A phenylalanine in a strand of the preprotein translocase subunit SecB from Hallerella gave this site its character, offering a binder both backbone hydrogen bonds and an aromatic ring to lean on.

Target sequence: MEAQAPAFSLKRYWFDDIVLTSKGFVPNENIRVDFGPKCIFSKSSHSAILEVTFTASTGSVEKPFFRVKCCGEYVFGESVKTVSDIPDFFYANGIAIIYPYLRAYVSLVSQQANFGCAIILPLSNLSGIKDFVKKNTTEID

Starting minibinder, 66 residues: NEAAEEAFYEFFDDPDPGSLRFSIIRSGNRIWYVYVDEDGEVIAFSDEDDDEYEIESAEDLIELIQ

Folding the sequences together gives this model.
């Protein structure tokens, strides 16, 4: 009996566009966090890059003190030829796979920066994010 | 408590249903997270348990996080 291939798999992940500065940070204020999901599907490579951009601010949301883009490259099986073929469970599960890496990165970097901006994100991703990923998925090639 | 009151009105006055943004409040040894759910309700939960609390007023949030 042969094992069945997964519907999609994570090929690699990385962090990009990393900015952390004390200049925009206001001590003893609530920290506002925003996630900006985006997905780009490539027909020619049968793959998608799922991006989650984390931003954190105090005082003014127009001047975040911390930004990190977390990227995951996913490869799909033969049945996925266009963006409309992507199974719906990918949008939630793809986020669930890379979110722990983003959470750990944010925690480590904010604590090591040591200017009072330590951030511990919730253990699990927020339930509504998959619909926003799907709406922000585009196709190239 | 200015932190709790600020967080409540940030979401109550300008709800953006969904779970793409939230506020982090530190209170004592606990961390609280405040956001708006898909029904437009202000929700709070802490780093110590899985329970979510529906918040109807700034006073509710202040009492909860004390």
């Amino acid at each position: 009996m042969e094992a069945q291939a997964p519907a999609f798999s994570l090929k690699r992940y990385w962090f990009d566009d990393i900015v952390l500065t004390s200049k925009g940070f206001v001590p003893n204020e609530n920290i506002r966090v925003d996630f900006g999901p985006k997905c780009i599907f490539s027909k020619s490579s049968h793959s998608a890059i799922l991006e989650v951009t984390f931003t954190a601010s105090t005082g003014s949301v127009e001047k975040p003190f911390f930004r990190v883009k977390c990227c995951g490259e996913y490869v799909f099986g033969e049945s996925v030829k266009t963006v409309s073929d992507i199974p719906d469970f990918f949008y939630a599960n793809g986020i669930a796979i890379i979110y722990p890496y983003l959470r750990a990165y944010v925690s480590l970097v904010s604590q090591q920066a040591n200017f009072g901006c330590a951030i511990i994100l919730p253990l699990s991703n927020l339930s509504g994010i998959k619909d926003f990923v799907k709406k922000n998925t585009t196709e190239i090639d | 408590n200015e932190a709790a009151e600020e967080a409540f009105y940030e979401f109550f006055d300008d709800p953006d249903p969904g779970s793409l943004r939230f506020s982090i409040i530190r209170s004592g040894n606990r961390i609280w997270y405040v956001y708006v759910d898909e029904d437009g309700e202000v929700i709070a939960f802490s780093d110590e348990d899985d329970d979510e609390y529906e918040i109807e007023s700034a006073e509710d949030l202040i009492e909860l996080i004390q």

All structures, and every judgment that binding rose, fell or held, came from computation rather than measurement.

Binder Leu20, Phe22 and Ile24 paired backbone to backbone with target Phe35, Val33 and Ile31, respectively. Binder Tyr33 and Phe45 covered target Pro122, while glutamates on the binder's first helix met target Arg32. This design was the first template, the running best against which a variant was compared.

## Variant 1: A3T, Y33R

As a result of A3T and Y33R, much predicted affinity was lost. Binder Ala3 had made a backbone hydrogen bond to target Asn30, while Tyr33 had bonded to the backbone of target Ile120 and rested on Leu121 and Pro122. Arginine may suit that nonpolar loop poorly, but the variant could not be placed reliably, and neither replacement was tested alone.

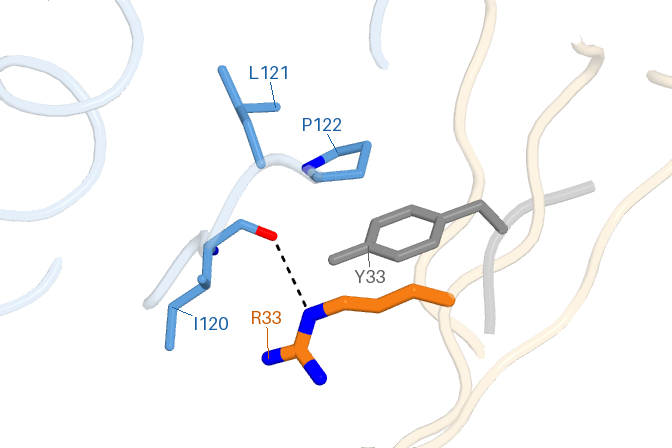
Y33R beside target Ile120, Leu121 and Pro122, with the old side chain gray, the new one orange and target residues blue. Only one of the repeated predictions is pictured each time, with dashes for its possible hydrogen bonds; only those that persist from model to model count as bonds in the text.

## Variant 2: E2R, L20F

With E2R and L20F, predicted binding improved. Binder Leu20 had touched target Ile129 and Phe132; phenylalanine kept both and reached Leu126 and Gly128. Helix position 2 made no lasting contact either way, so the ring's broader nonpolar coverage was the likelier cause. Both replacements entered the template.

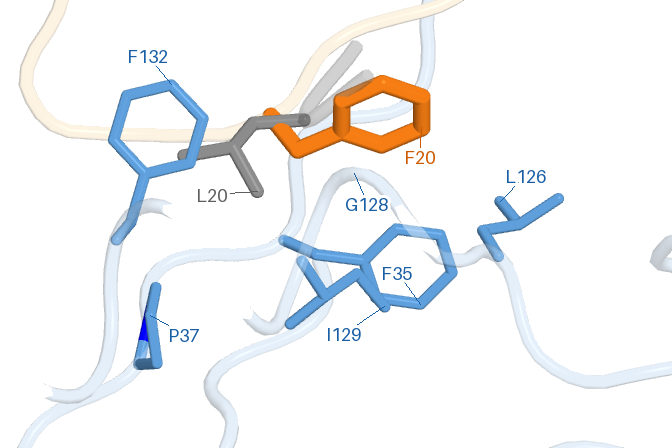
L20F among target Phe35, Leu126, Gly128, Ile129 and Phe132.

## Variant 3: F22M, E38R

Once the binder acquired F22M and E38R, the complex was expected to be more stable. In a binder loop, Arg38 turned a like-charge encounter with target Asp131 into a salt bridge, though it lay near target Lys130. Binder Met22 kept target Val33, Pro122 and Leu126 but gave up Phe35 and Leu121. Either the charge reversal or methionine's flexibility could have helped, and both were carried forward.

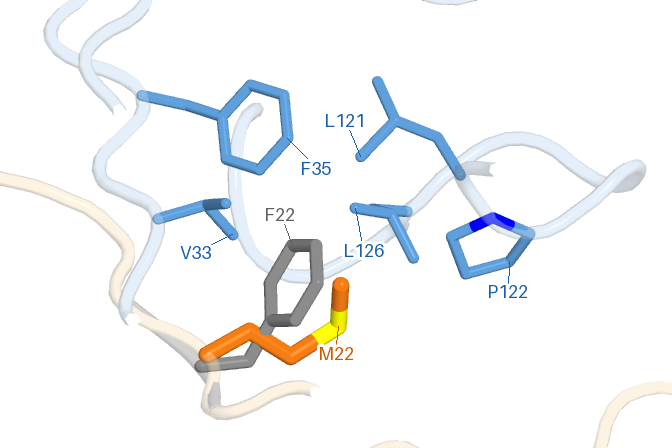
F22M with target Val33, Phe35, Leu121, Pro122 and Leu126.

## Variant 4: F20Y, R21Y

The model suggested that F20Y and R21Y left affinity lower than before. Binder Tyr20 kept phenylalanine's partners, while Tyr21 added target Arg32 to its contact with Asp34, and binder Glu10 stopped lying against that arginine. A hydroxyl in nonpolar surroundings, or competition for Arg32, may have been costly. The template stood.

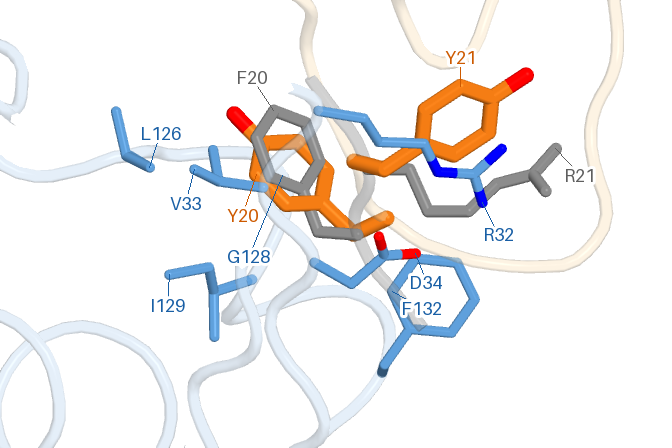
F20Y and R21Y near target Arg32, Asp34, Leu126, Ile129 and Phe132.

## Variant 5: E6Y, F20S

With E6Y and F20S in place, the binder was predicted to bind far worse. Helix position 6 only grazed target Asn30 in either form. Binder Ser20 added hydrogen bonds to target Asp34 and Phe35 but lost Leu126, Gly128 and Phe132, apparently a poor exchange.

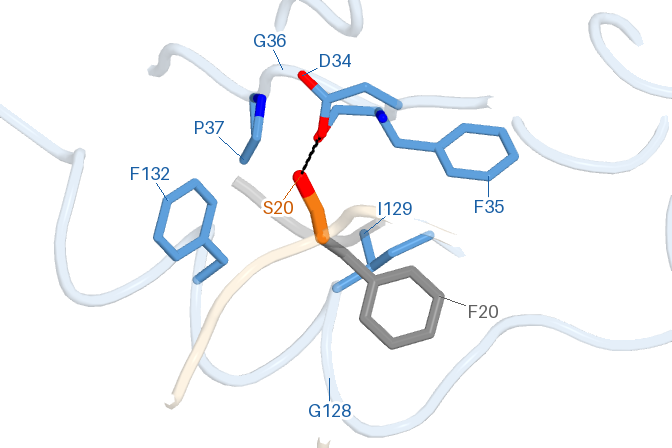
F20S beside target Asp34, Phe35, Ile129 and Phe132.

## Variant 6: E6Y, F20W

As a result of E6Y and F20W, computed affinity fell. Binder Tyr6 again brushed target Asn30, and Trp20 retained all of phenylalanine's partners. Binder Asp14 and Arg21 even gained contacts with target Arg32, so the contacts did not explain the decline. With E6Y common to this variant and the previous one, tryptophan appeared less harmful than serine.

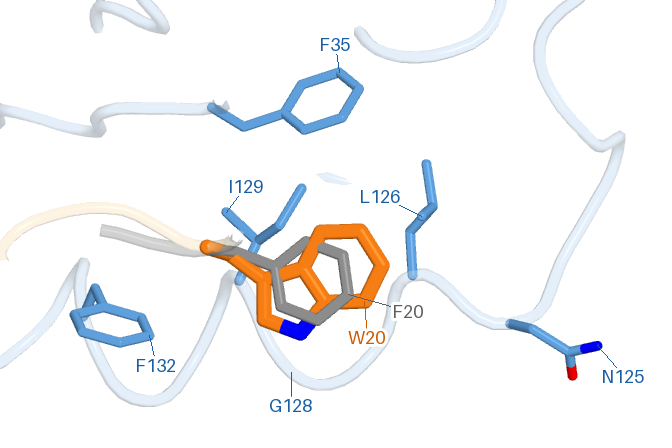
F20W among target Phe35, Leu126, Ile129 and Phe132.

## Variant 7: E10D, S23T

In the case of E10D and S23T, modelled binding improved. The binder's shorter Asp10 preserved the packing and salt bridge with target Arg32. Binder Ser23 had skimmed target Ile31 and Arg32, whereas Thr23 settled against Asn30. Threonine's branched side chain also favors strands, which may have contributed. The pair joined the template, their effects unseparated.

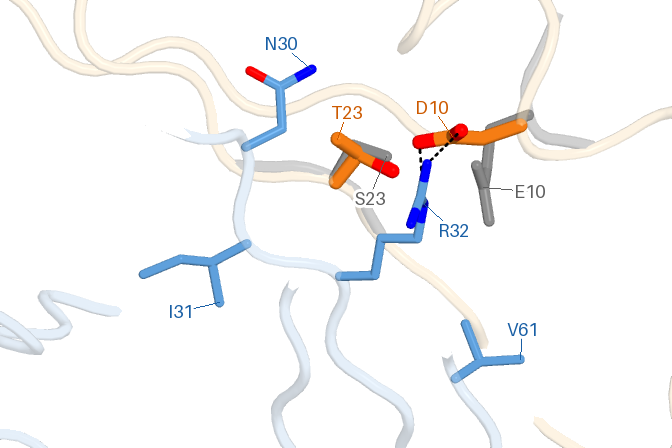
E10D and S23T with target Asn30, Ile31 and Arg32.

## Variant 8: S19H, R26H

Given S19H and R26H, the complex was expected to be about as stable as before. In a binder loop, His19 kept serine's hydrogen bond to target Asp34 and lay along Asp34, Phe35 and Gly36. Binder position 26 remained marginal, near target Ala118. Even a new salt bridge from binder Asp16 to target Lys135 brought no net benefit, and the template was retained.

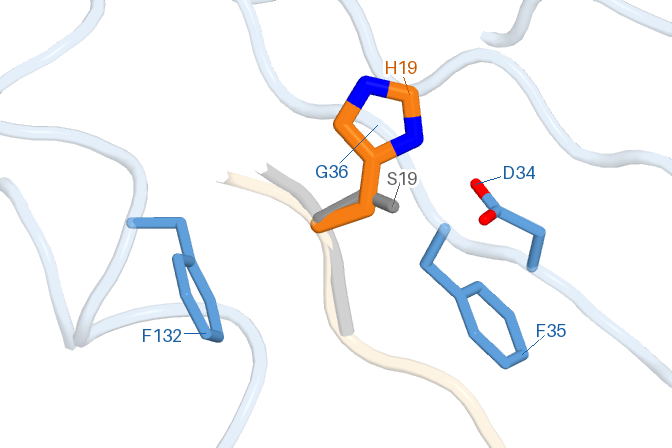
S19H beside target Asp34, Phe35 and Gly36.

## Variant 9: R21K, I24V

The model suggested that R21K and I24V lowered affinity. Binder Lys21 formed a salt bridge with target Asp34, which arginine had scarcely reached. Binder Val24 kept the backbone pairing and the contact with target Val33. The smaller valine may have filled that space less well, although the contacts showed no clear loss.

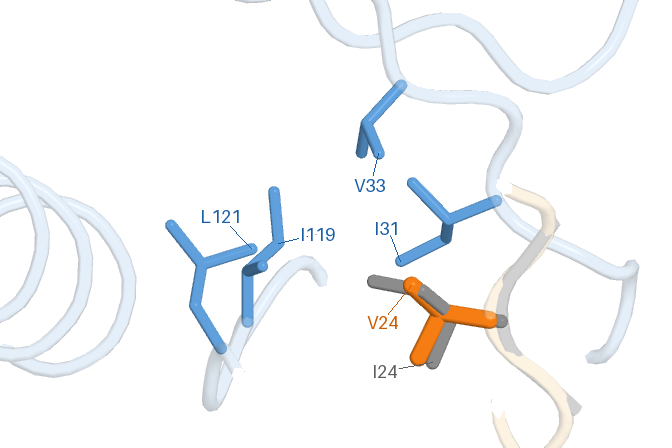
I24V near target Ile31, Val33, Ile119 and Leu121.

## Variant 10: A3R, G18Y

With A3R and G18Y in place, the binder plausibly bound about the same, according to the prediction. Binder Arg3 kept the backbone bond to target Asn30 and leaned on Glu29 and Asn30. Binder Tyr18 engaged target Asn136, which glycine had hardly met. These additions on target loops seemed to count for little and were not kept.

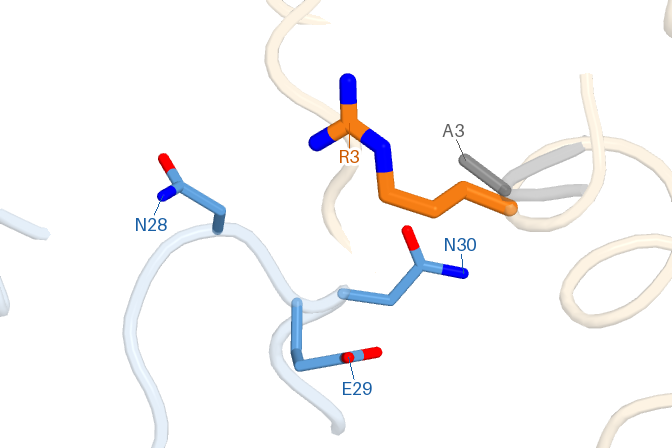
A3R beside target Asn28, Glu29 and Asn30.

## Variant 11: E6Q, M22I

Through E6Q and M22I, predicted affinity was lost. Binder position 6 stayed at the fringe of target Asn30. Binder Ile22 held the backbone pairing and target Leu126, but traded side-chain contact with Val33 and Pro122 for Phe35. Branching close to the backbone may have limited its reach toward the proline.

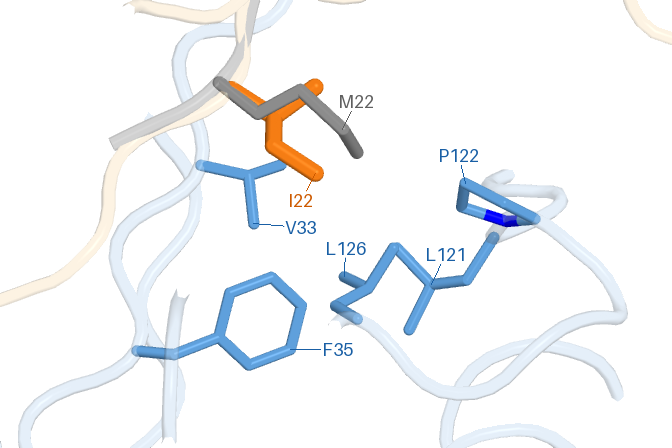
M22I among target Val33, Phe35, Pro122 and Leu126.

## Variant 12: A3R, S19H

As for A3R and S19H, computed binding was essentially unaffected. Binder Arg3 again reached target Glu29, and His19 lay against target Asp34 and Gly36. Binder Arg21 gained a salt bridge to Asp34, but Met22 lost target Leu126 and Glu6 neared the like-charged Glu29. Gains and losses may have cancelled; the template stayed.

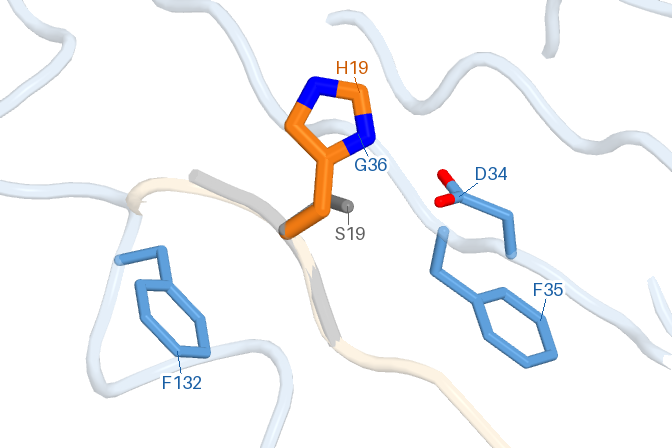
S19H with target Asp34, Phe35, Gly36 and Phe132.

## Variant 13: F20Y, I25Y

Once the binder took on F20Y and I25Y, the complex was predicted to be far less stable. Binder Tyr20 met the same residues as phenylalanine, and Tyr25 rested on target Asn30, which isoleucine had only brushed. The contacts did not account for so large a drop, though a second setback involving Tyr20 cast suspicion on its hydroxyl.

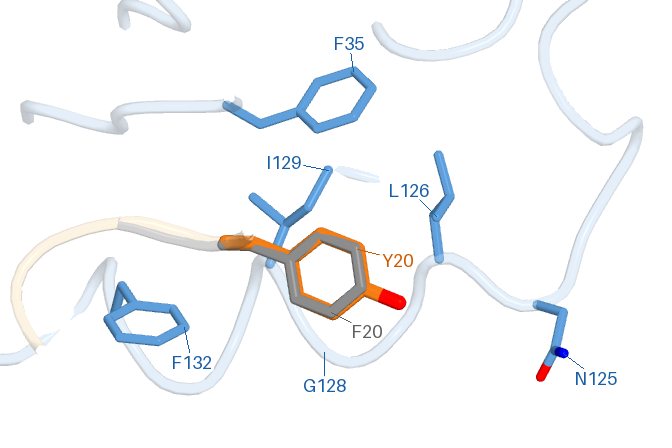
F20Y among target Phe35, Leu126, Ile129 and Phe132.

## Variant 14: D10N, F45M

The model suggested that D10N and F45M left affinity below the template's. Binder Asn10 still touched target Arg32 but, being neutral, lost the salt bridge. On the binder's third strand, Met45 kept target Pro122 and let go of Asn125. The missing charge was a reasonable explanation, though it was not isolated.

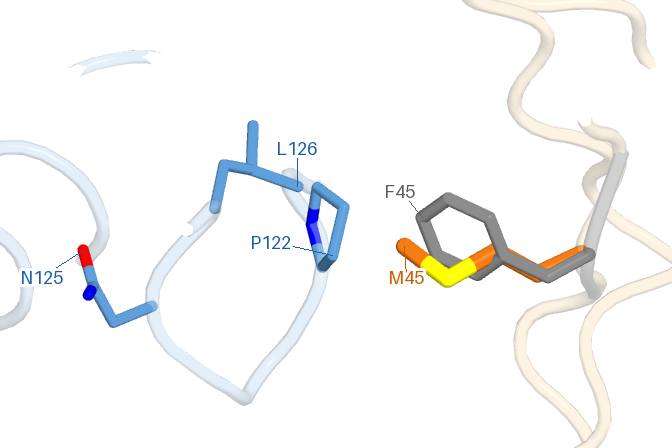
F45M near target Pro122, Asn125 and Leu126.

## Variant 15: R38E, F45E

Carrying R38E and F45E, the binder was expected to bind much as before. Binder Glu38 paired with target Lys130 instead of Asp131, suggesting that either charge could find a partner there. Binder Glu45 lost the ring's contacts with target Pro122 and Asn125, which therefore seemed dispensable in this setting. Neither replacement was adopted.

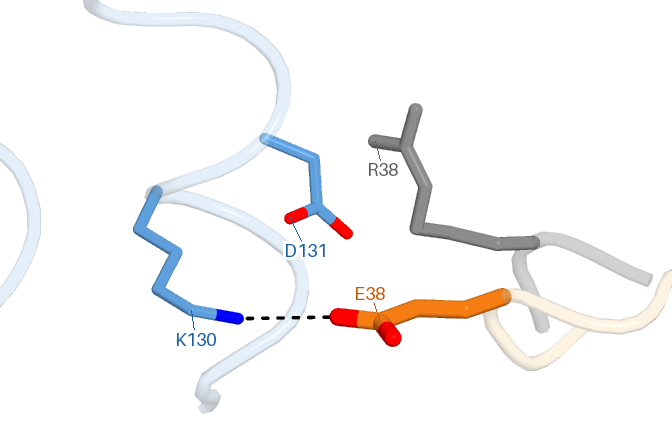
R38E beside target Lys130 and Asp131.

## Variant 16: F20S, M22V

As a result of F20S and M22V, modelled affinity dropped steeply. Binder Ser20 touched only target Phe132 and lost its backbone pairing with Phe35. Binder Val22 stayed paired with target Val33 but shed all its packing, and Ser19 released target Asp34. Shrinking both side chains probably loosened the strand.

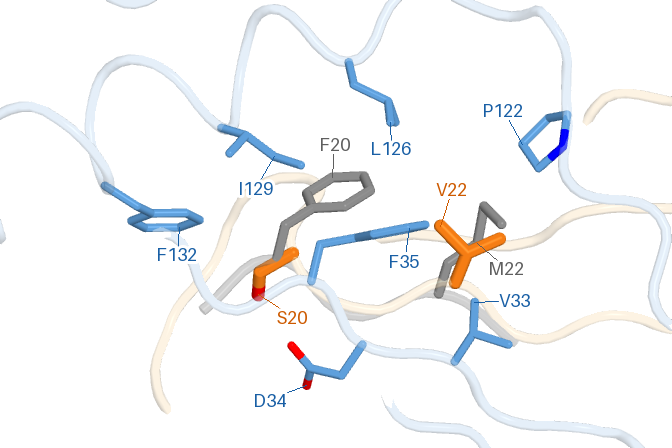
F20S and M22V with target Val33, Phe35, Pro122, Leu126 and Phe132.

## Variant 17: F20N, F45L

With F20N and F45L, predicted binding was about unchanged. Binder Asn20 kept the strand pairing and added a hydrogen bond to the backbone of target Phe35, but packed against Phe132 alone. Binder Leu45 scarcely reached target Pro122, while binder Arg26 gained bonds to the backbone of target Gly116 and Ala118. These polar links may have offset the lost packing, so a ring at position 20 was apparently not essential. The template stayed.

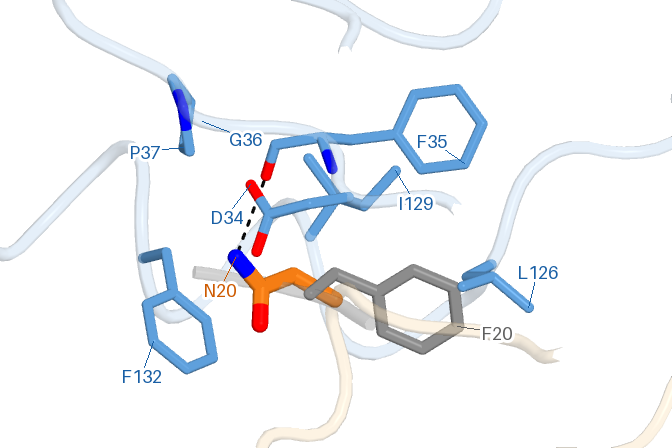
F20N beside target Asp34, Phe35, Ile129 and Phe132.

## Variant 18: S19G, I25Y

Given S19G and I25Y, the complex was expected to be less stable. Binder Gly19 lost the hydrogen bond to target Asp34, although Arg21 gained a salt bridge there. Binder Tyr25 again met target Asn30, and Asp10 no longer lay against target Arg32. Either a more flexible loop or the bulky tyrosine could have been responsible.

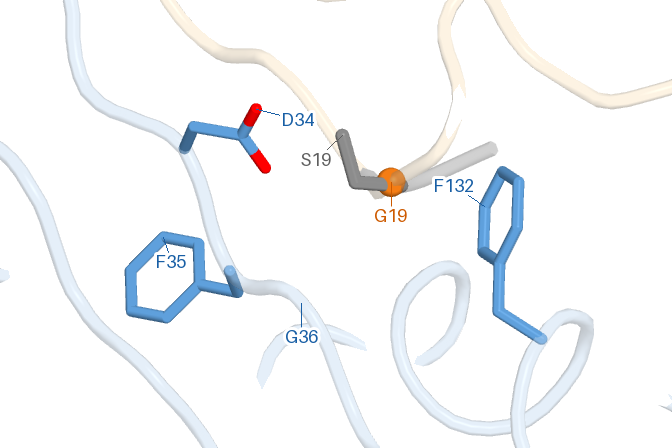
S19G near target Asp34, Phe35 and Phe132.

## Variant 19: R26Q, E52L

The model suggested that R26Q and E52L left affinity roughly where it was. Binder Gln26 gave up arginine's faint contacts with target Ala118 and Ile120, and loop position 52 only skimmed target Asn125 in either form. Both positions seemed peripheral, and neither replacement was kept.

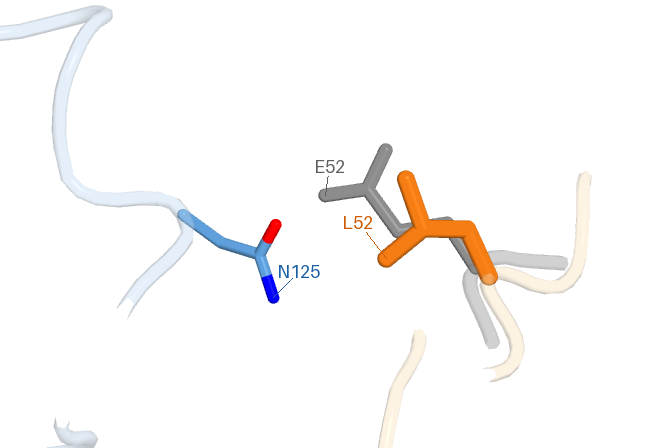
E52L beside target Asn125.

## The resulting design

Variant 7 was the best overall. It carried E2R, L20F, F22M, E38R, E10D and S23T, and was predicted to bind far better than the start, with a confidently modelled interface.

Final sequence: NRAAEEAFYDFFDDPDPGSFRMTIIRSGNRIWYVYVDRDGEVIAFSDEDDDEYEIESAEDLIELIQ

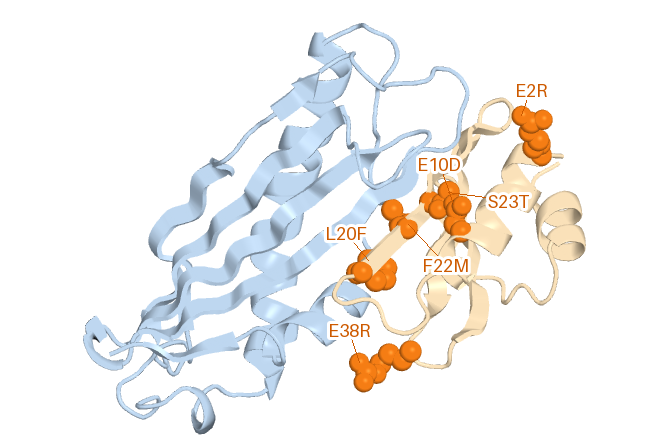
The whole final complex, with the target pale blue, the binder pale orange and side chains that differ from the start as orange spheres.

## What the target favored

The predictions favored a binder strand paired through positions 20, 22 and 24 with target Phe35, Val33 and Ile31. Its best side chains were nonpolar: phenylalanine at 20 against target Leu126, Ile129 and Phe132, flexible methionine at 22 reaching Pro122, and isoleucine at 24 over Val33.

Around that strand, the favored binder had an acid at 10 for target Arg32, a hydrogen-bonding residue at 19 for target Asp34, threonine at 23 by target Asn30, and tyrosine at 33 on the target loop from Ile120 to Pro122. Binder Arg38 paired with target Asp131, although glutamate was tolerated there alongside F45E.

Extra contacts from binder positions 3, 18 and 19 brought no predicted gain. With the caution that replacements always came in pairs, the predictions argued against serine, tyrosine or tryptophan at 20, isoleucine or valine at 22, valine at 24, tyrosine at 25, arginine at 33, and removing the charge at 10.